Fitting a nanobody to a VbhA antitoxin domain

How do you bind a helical surface where greasy patches lie right beside charged side chains? Covering the grease is favorable, but taking water away from a charge has a cost. That is the problem posed by our target, a bacterial antitoxin VbhA domain-containing protein.

Here is the target sequence: MPKTANGRVLERLLEPVSSSLNEEAARKLIGLRADRKAQARVEELARKCNEGELTPEERAEYETYVLAGDFIAILQAKARLLLSRRGQRA

And here is the starting binder, a nanobody of 117 residues: EVQLVESGGGLVQPGGSLTLSCAASGFTISTFILAWYRQAPGKKRELVAYIIVFGGANYMKSVKGRFTISRDNAKNSVYLQMNSLRAEDTAVYYCAAKSLFTPEEYWGQGTLVTVSS

A model of the two together, with the target as the first chain:
């Protein structure tokens, strides 16, 4: 990745989103997973990364997946916090 | 096959410090978000801290400034440094690994931290 994304910037930018979530949306977000095709592709790209086999195009693709994963994880953490503050069970 | 194993829990006096470790096996942590959760008796499990793949960390309000989460991808491990411990920090601490790109979240069995005089 030509620049390292700062998780603190992502946290700051995503804070307004968490304040806008309703309970139903928060639950759906927490359960969000990439489809099986994306899962398999990320596994393949990660293997290639470890072996030094990524092409420049594949590296850009892999870094996009990783950034998207971090982005969604922050949203999921904020959604979980929102639900816990509202006293949701399980 | 897949395991997260926490260690480092124990009894400590208020104001003391502990380092929790979580070693992963059966998968590599490099593409996972890593987190520590805790659960006191009779309470809901709560998120304590998480660290994203690019290294940004986030903390619950009551532990910010006292706890530090870190990851070591080469050792396939995540850590929680706990300083200035208080009685309210007494809980079982769980390590978790999560990824948008796997169908399941991985959880450890937990390690007990007791802060008591």
């Amino acid at each position: 990745m030509p620049k390292t994304a700062n998780g603190r910037v992502l946290e700051r930018l995503l804070e307004p989103v968490s304040s806008s979530l309703n309970e139903e949306a928060a639950r759906k977000l927490i359960g969000l997973r990439a489809d099986r095709k994306a899962q398999a592709r990320v596994e393949e790209l990660a293997r290639k990364c470890n072996e030094g086999e990524l092409t420049p195009e594949e590296r850009a693709e892999y870094e996009t997946y990783v950034l998207a994963g971090d982005f969604i994880a922050i949203l999921q953490a904020k959604a979980r916090l929102l639900l816990s503050r509202r006293g949701q069970r399980a | 096959e897949v395991q997260l194993v926490e260690s480092g829990g124990g009894l400590v006096q208020p104001g003391g410090s502990l380092t929790l470790s979580c070693a992963a096996s059966g998968f590599t942590i490099s593409t996972f978000i890593l987190a520590w959760y805790r659960q006191a008796p009779g309470k809901k499990r709560e998120l304590v801290a998480y660290i994203i793949v690019f290294g940004g960390a986030n903390y619950m309000k009551s532990v910010k400034g006292r706890f530090t989460i870190s990851r070591d991808n080469a050792k396939n491990s995540v850590y929680l440094q706990m300083n200035s411990l208080r009685a309210e920090d007494t809980a079982v601490y769980y390590c978790a690994a999560k990824s948008l790109f796997t169908p399941e979240e991985y959880w450890g069995q937990g390690t007990l931290v007791t802060v008591s005089s």

Every structure here is generated by a model, and every effect on binding is predicted from those structures rather than measured. Numbering runs sequentially along each chain, not by an antibody scheme. Each variant carries one or more swaps in the binder and is compared with the parent, meaning the best design so far.

1. We begin in CDR2, the binder's second recognition loop, with F54S. The phenylalanine lies against target V66 and L67, while its backbone hydrogen-bonds to target D70. Relative to the parent, the swap is predicted to benefit binding. Serine gives up the packing but keeps the backbone bond and adds a side-chain hydrogen bond to D70. A small partner for that carboxylate seems worth more than the ring. We carry F54S forward.

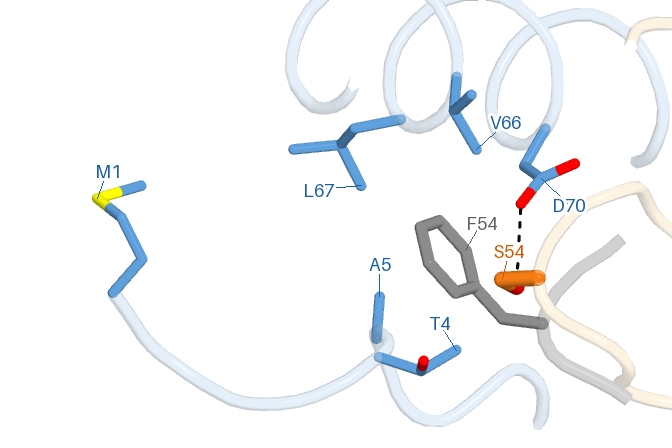
F54S, with the old side chain in gray, the new one in orange, and target residues including V66, L67 and D70 in blue. Throughout, dashed lines are the polar contacts of just the one model drawn; a bond that most other predictions lack is treated as absent in the text.

2. Over in CDR3 we have S99R, where the serine only grazes target R33. The predicted outcome is a binder tighter than the parent. Arginine forms a salt bridge with target E43, which plausibly drives the gain. Its neighbors adjust too: binder K98 leaves the like charge of target R80 and hydrogen-bonds to Q76, binder F101 gains a backbone bond to target A34 and packing against A68, and binder L100 lets go of target L32 and R33. S99R stays.

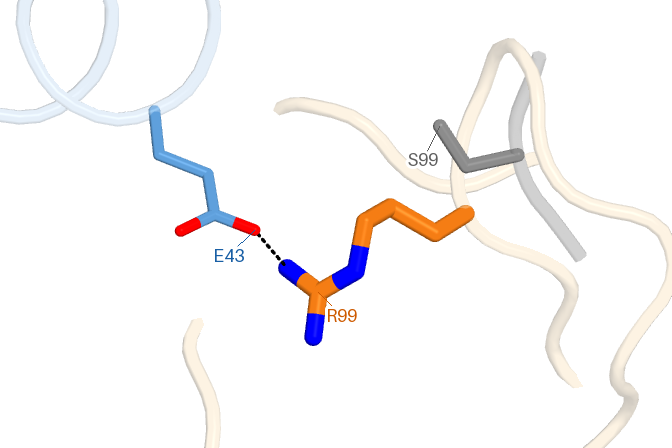
S99R, shown with target E43.

3. Now take T28S, Y50K and I52L together. T28, in CDR1, brushes target N50. In CDR2, Y50 hydrogen-bonds to target E11 and rests on A77, while I52 sits against target D70 and I74. This variant is predicted to bind far worse, and we keep the parent. There is no reliable bound structure to inspect. Putting a charged lysine where a ring covered A77 could be costly, but we cannot separate the swaps.

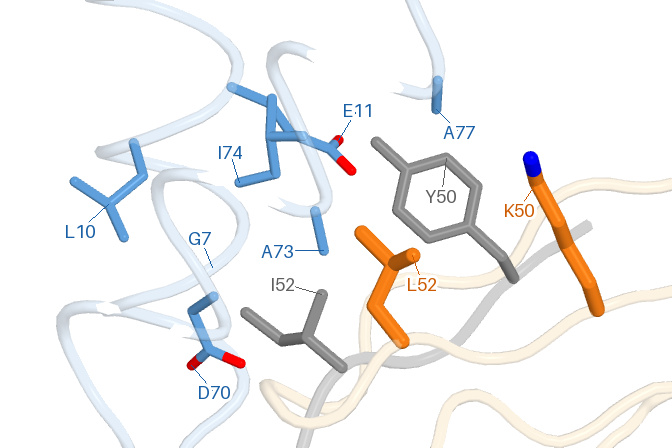
I52L and Y50K among target E11, D70, I74 and A77.

4. N58D changes an amide to an acid in CDR2, where the asparagine leans on target E11. The swap is expected to be highly detrimental to binding relative to the parent, and it is dropped. Aspartate puts a negative charge close to E11, so repulsion is the likely cause. Binder E104 also loses its salt bridge to target R33, and new packing elsewhere, against target A46, L81 and E11, does not make up the difference.

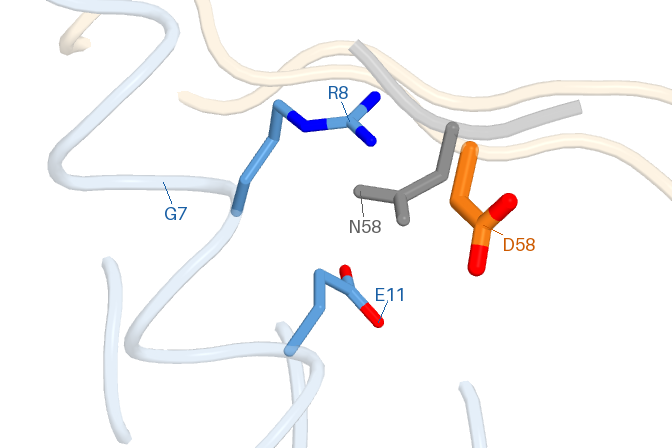
N58D beside target G7, R8 and E11.

5. Next is E105V in CDR3. This glutamate forms salt bridges with target R33 and R80 in the starting design, but in the present parent it hardly reaches R80. The computed outcome is a tighter binder. Valine makes no consistent contact with the target, so the contacts do not explain the gain. E105V joins the parent.

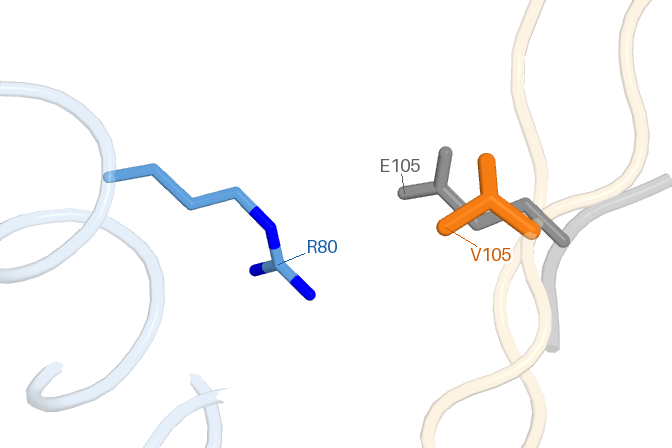
E105V, shown with target R80.

6. S54D replaces the serine that holds target D70 through both backbone and side chain. The variant is predicted to bind far worse than the parent, with no dependable placement on the target. We can infer why: a hydroxyl can donate a hydrogen bond to D70, whereas a second carboxylate would repel it. Serine stays.

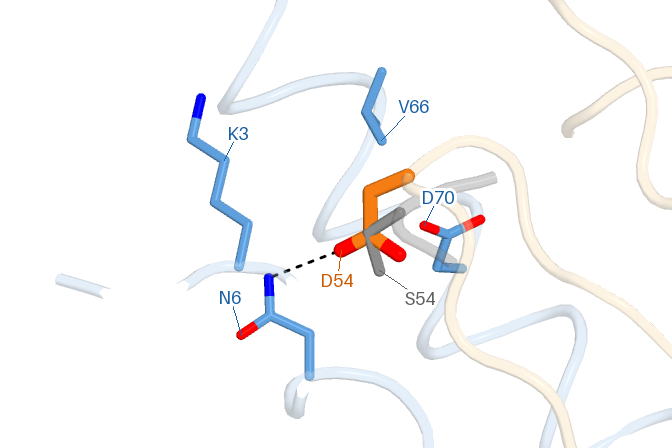
S54D with target K3, N6, V66 and D70.

7. Consider P103D, at a CDR3 proline that nestles against target G31 and R33. Relative to the parent, the swap is predicted to hurt binding. Aspartate packs against R33 and forms a salt bridge with it, but the G31 contact goes, as does binder E104's own bridge to R33. We seem to have traded one ion pair for another while losing proline's fit and stiffness. The swap is left behind.

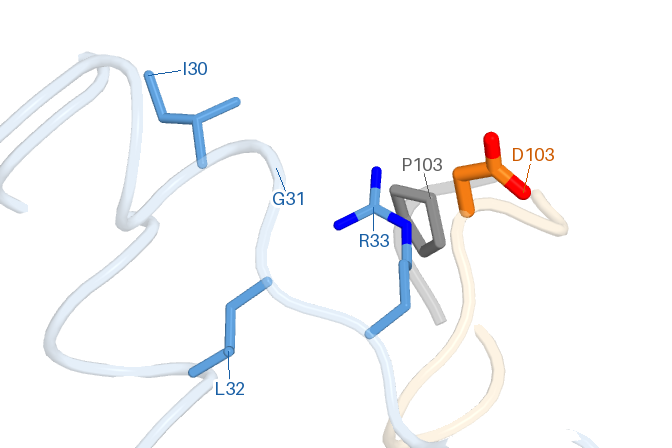
P103D alongside target I30, G31, L32 and R33.

8. L100F puts an aromatic ring in CDR3, where leucine rests on target G69. The modelled outcome is a binder far looser than the parent, and no trustworthy complex emerges. Glycine has no side chain, so it leaves a shallow hollow on a helix, and a broad, rigid ring may not fit where leucine does. We keep leucine.

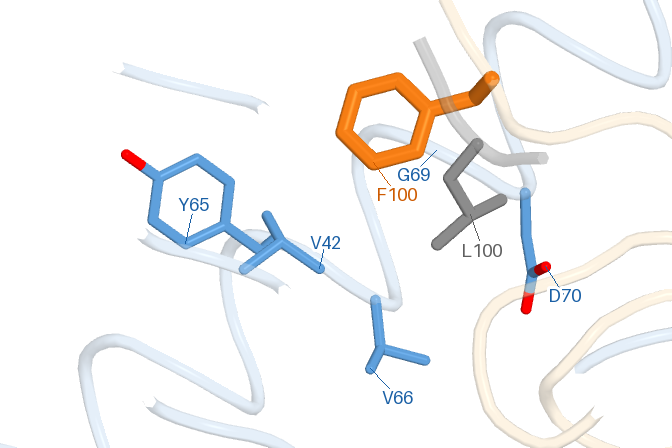
L100F with target V42, Y65, V66, G69 and D70.

9. Here I52L comes with G56P and E104R. In CDR2, I52 contacts target D70 and I74, and G56 skims target T4 and G7. In CDR3, E104 pairs with target R33. This variant is expected to bind far worse than the parent, and it is set aside. Its position on the target is too uncertain to read. Arginine could repel R33, and proline could distort the loop, but no single swap can be assigned the blame.

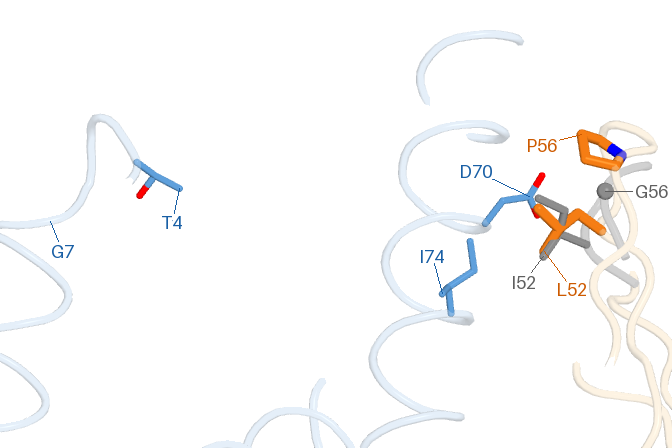
I52L and G56P with target T4, G7, D70 and I74.

10. Now combine T28Y, I52L and N58H. T28 lightly touches target N50, I52 lies on target D70 and I74, and N58 packs against and hydrogen-bonds to target E11. Together the swaps are predicted to benefit binding relative to the parent. Y28 finds no lasting contact, L52 keeps isoleucine's partners, and H58 retains a hydrogen bond to E11 while reaching I74. That added packing may help, though the credit belongs to the set. All three go forward, so leucine at 52, present in two rejected variants, is acceptable in this company.

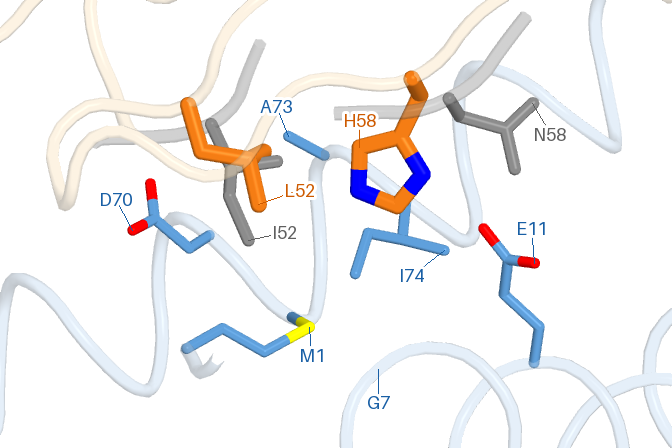
I52L and N58H with target E11, D70, A73 and I74.

11. L100V shortens the side chain lying over target G69. The predicted outcome is a binder looser than the parent. Valine still touches G69, but binder T31 loses its hydrogen bond to target E43 and settles against V42, A46 and Y62. Perhaps the shorter, branched side chain changes how the neighboring loop sits. Leucine is retained.

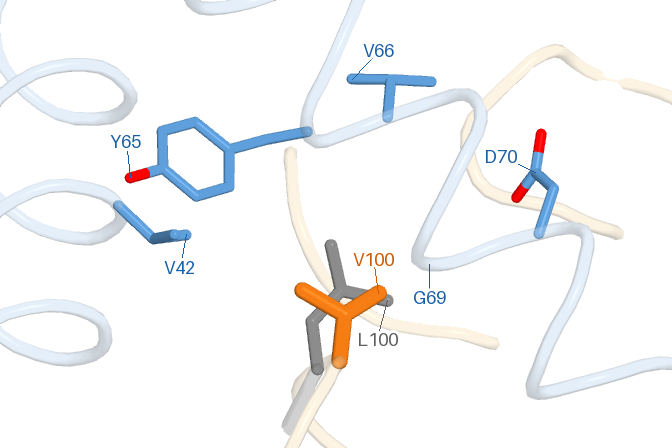
L100V near target Y65, V66 and G69.

12. P103N puts a neutral amide in place of the proline on target G31 and R33. The variant is computed to bind far worse than the parent. Asparagine only skims the target from I30 to R33. The binder also loses E104's bridge to R33, T102's packing against target Q39 and T31's bond to target E43, despite some new packing by T31 and L100. Proline may be holding CDR3 in a shape its neighbors depend on, and it stays.

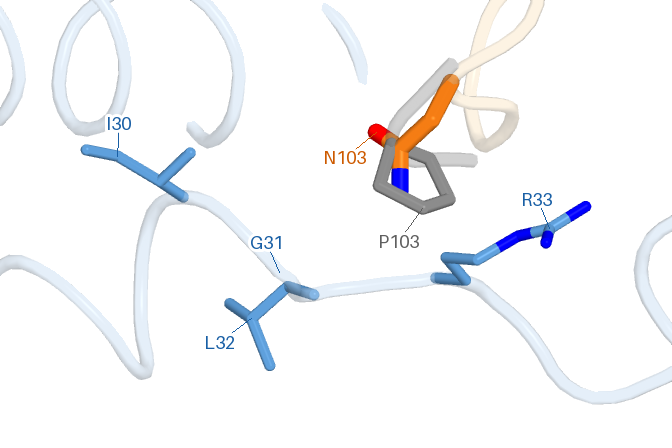
P103N beside the target stretch from I30 to R33.

13. Y50H, S54L and T102I arrive together. Y50 covers target A77, S54 hydrogen-bonds to target D70, and T102, in CDR3, leans on target Q39. Relative to the parent, the set is predicted to be very detrimental to binding, and it yields no credible bound arrangement. Leucine cannot replace serine's side-chain bond to D70, which is one candidate explanation, but either of the other swaps could contribute. None is kept.

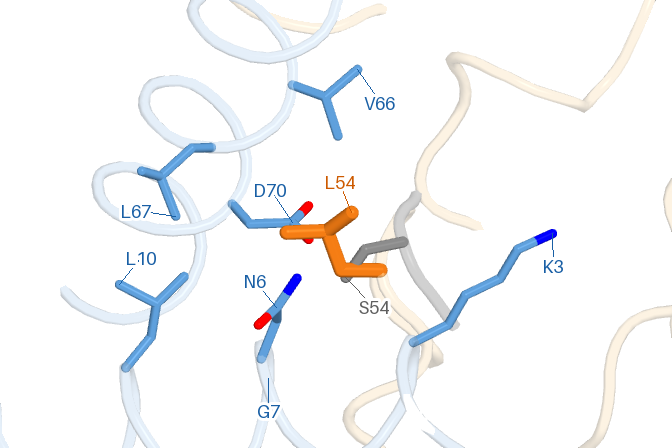
S54L with target residues including V66, L67 and D70.

14. P103T offers threonine where proline meets target G31 and R33. The expected outcome is a binder looser than the parent. Threonine holds G31 but not R33, and once again binder E104 loses R33 and binder T102 loses Q39. Binder L100 gains target V66, and F101 gains a backbone bond to Q39, apparently without compensating. Three different replacements have now broken the same salt bridge, which suggests a structural job for proline. The parent stands.

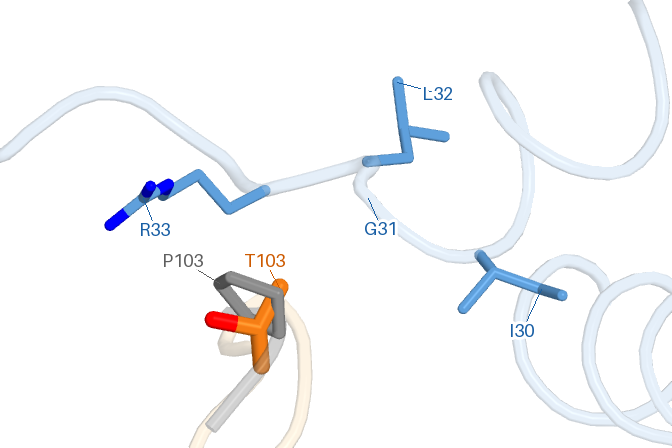
P103T with target I30, G31, L32 and R33.

15. Back in CDR2, L52N puts a polar side chain of similar size where leucine lies across target D70 and I74. This variant is predicted to bind far worse than the parent. Asparagine keeps D70 but loses I74, while binder T31 picks up target V42 and A46. The likely lesson is that I74 needs a hydrocarbon partner, which leucine and isoleucine both supply. L52 remains.

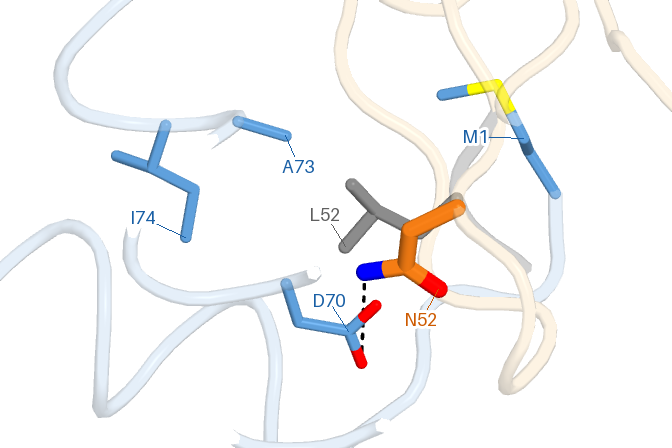
L52N near target D70, A73 and I74.

16. L100Y brings a ring and a hydroxyl to leucine's place on target G69. The swap is modelled as strongly detrimental to binding relative to the parent. Tyrosine keeps G69 and even hydrogen-bonds to target D70, but binder T31 loses its bond to target E43, F101 loses target V42, and T102 loses target Q39. As with phenylalanine, the ring is probably too bulky, and a new hydrogen bond does not repay the disturbance. We discard it.

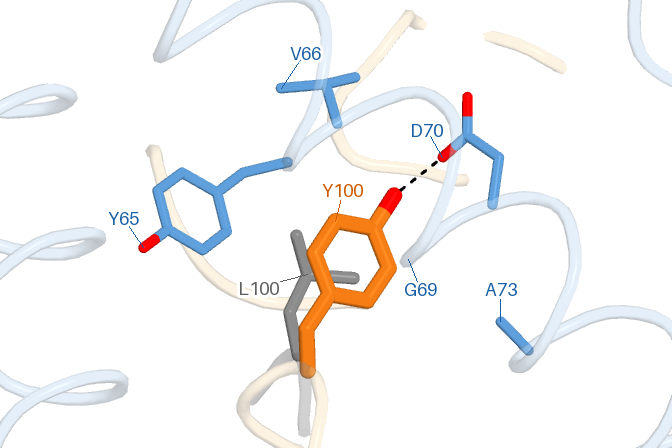
L100Y among target Y65, V66, G69, D70 and A73.

17. G55W installs the largest side chain at a CDR2 glycine that has no regular contact with the target. The computed outcome is a binder looser than the parent. Yet tryptophan spreads over target N6, G7, L10, L67, D70 and F71, and its backbone bonds to D70. Other contacts shift: binder S30 gains a bond to target N50, but T31 loses its bond to target E43, and H58 moves from target I74 to G7. Those losses, or strain from replacing a flexible glycine, may outweigh the added surface. Glycine stays.

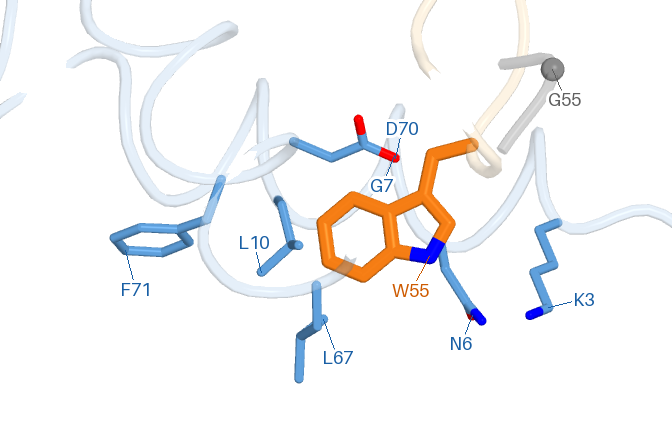
G55W, with the old binder laid onto the new pose, near target N6, G7, L10, L67, D70 and F71.

18. I33V trims a carbon from the CDR1 isoleucine that touches target A73. The variant is predicted to bind about as well as the parent. Valine only brushes target D70 and A73, while binder H58 gains contact with target G7. The lost packing appears to matter little, and with no clear gain we keep the parent.

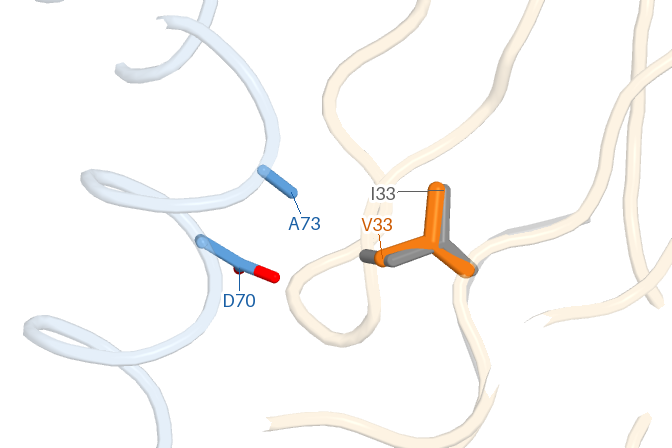
I33V with target D70 and A73.

So the best design overall is variant 10, which carries T28Y, I52L, F54S, N58H, S99R and E105V. It is predicted to bind far better than the starting nanobody, and its interface is modelled with confidence.

Here is its sequence: EVQLVESGGGLVQPGGSLTLSCAASGFYISTFILAWYRQAPGKKRELVAYILVSGGAHYMKSVKGRFTISRDNAKNSVYLQMNSLRAEDTAVYYCAAKRLFTPEVYWGQGTLVTVSS

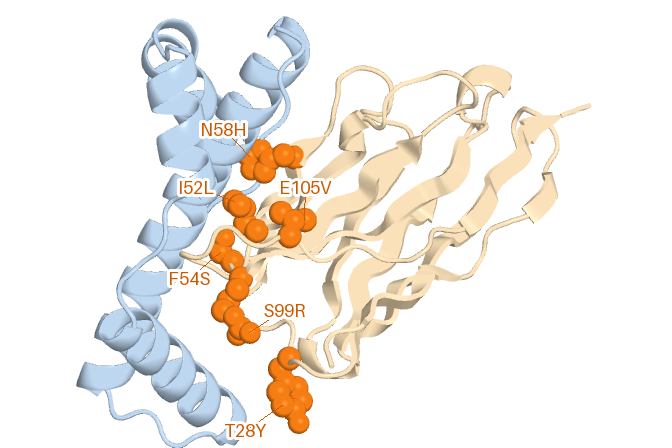
The whole final complex, with the target in pale blue, the binder in pale orange, and side chains that differ from the start as orange spheres.

What, then, does this target want? In CDR2, the predictions favor a small hydrogen-bond donor at 54, working with the backbone of 53 and 54 to hold target D70. They favor an aliphatic side chain at 52 against target I74, and a hydrogen-bonding partner for target E11 at 58. Nearby, binder Y50 and I33 cover target A77 and A73, with valine tolerated at 33.

In CDR3, they favor arginine at 99 for target E43, which binder T31 also engages, and leucine at 100 over target G69. Binder F101, never swapped here, packs broadly against target A34, V42, Y65, A68, G69 and I72. Proline is preferred at 103, where it appears to position binder E104 against target R33.

The predictions argue against acids at 54 and 58, a polar amide at 52, rings or a shorter branch at 100, tryptophan at 55, and replacing P103. On this surface, they favor new contacts that leave the key existing ones in place.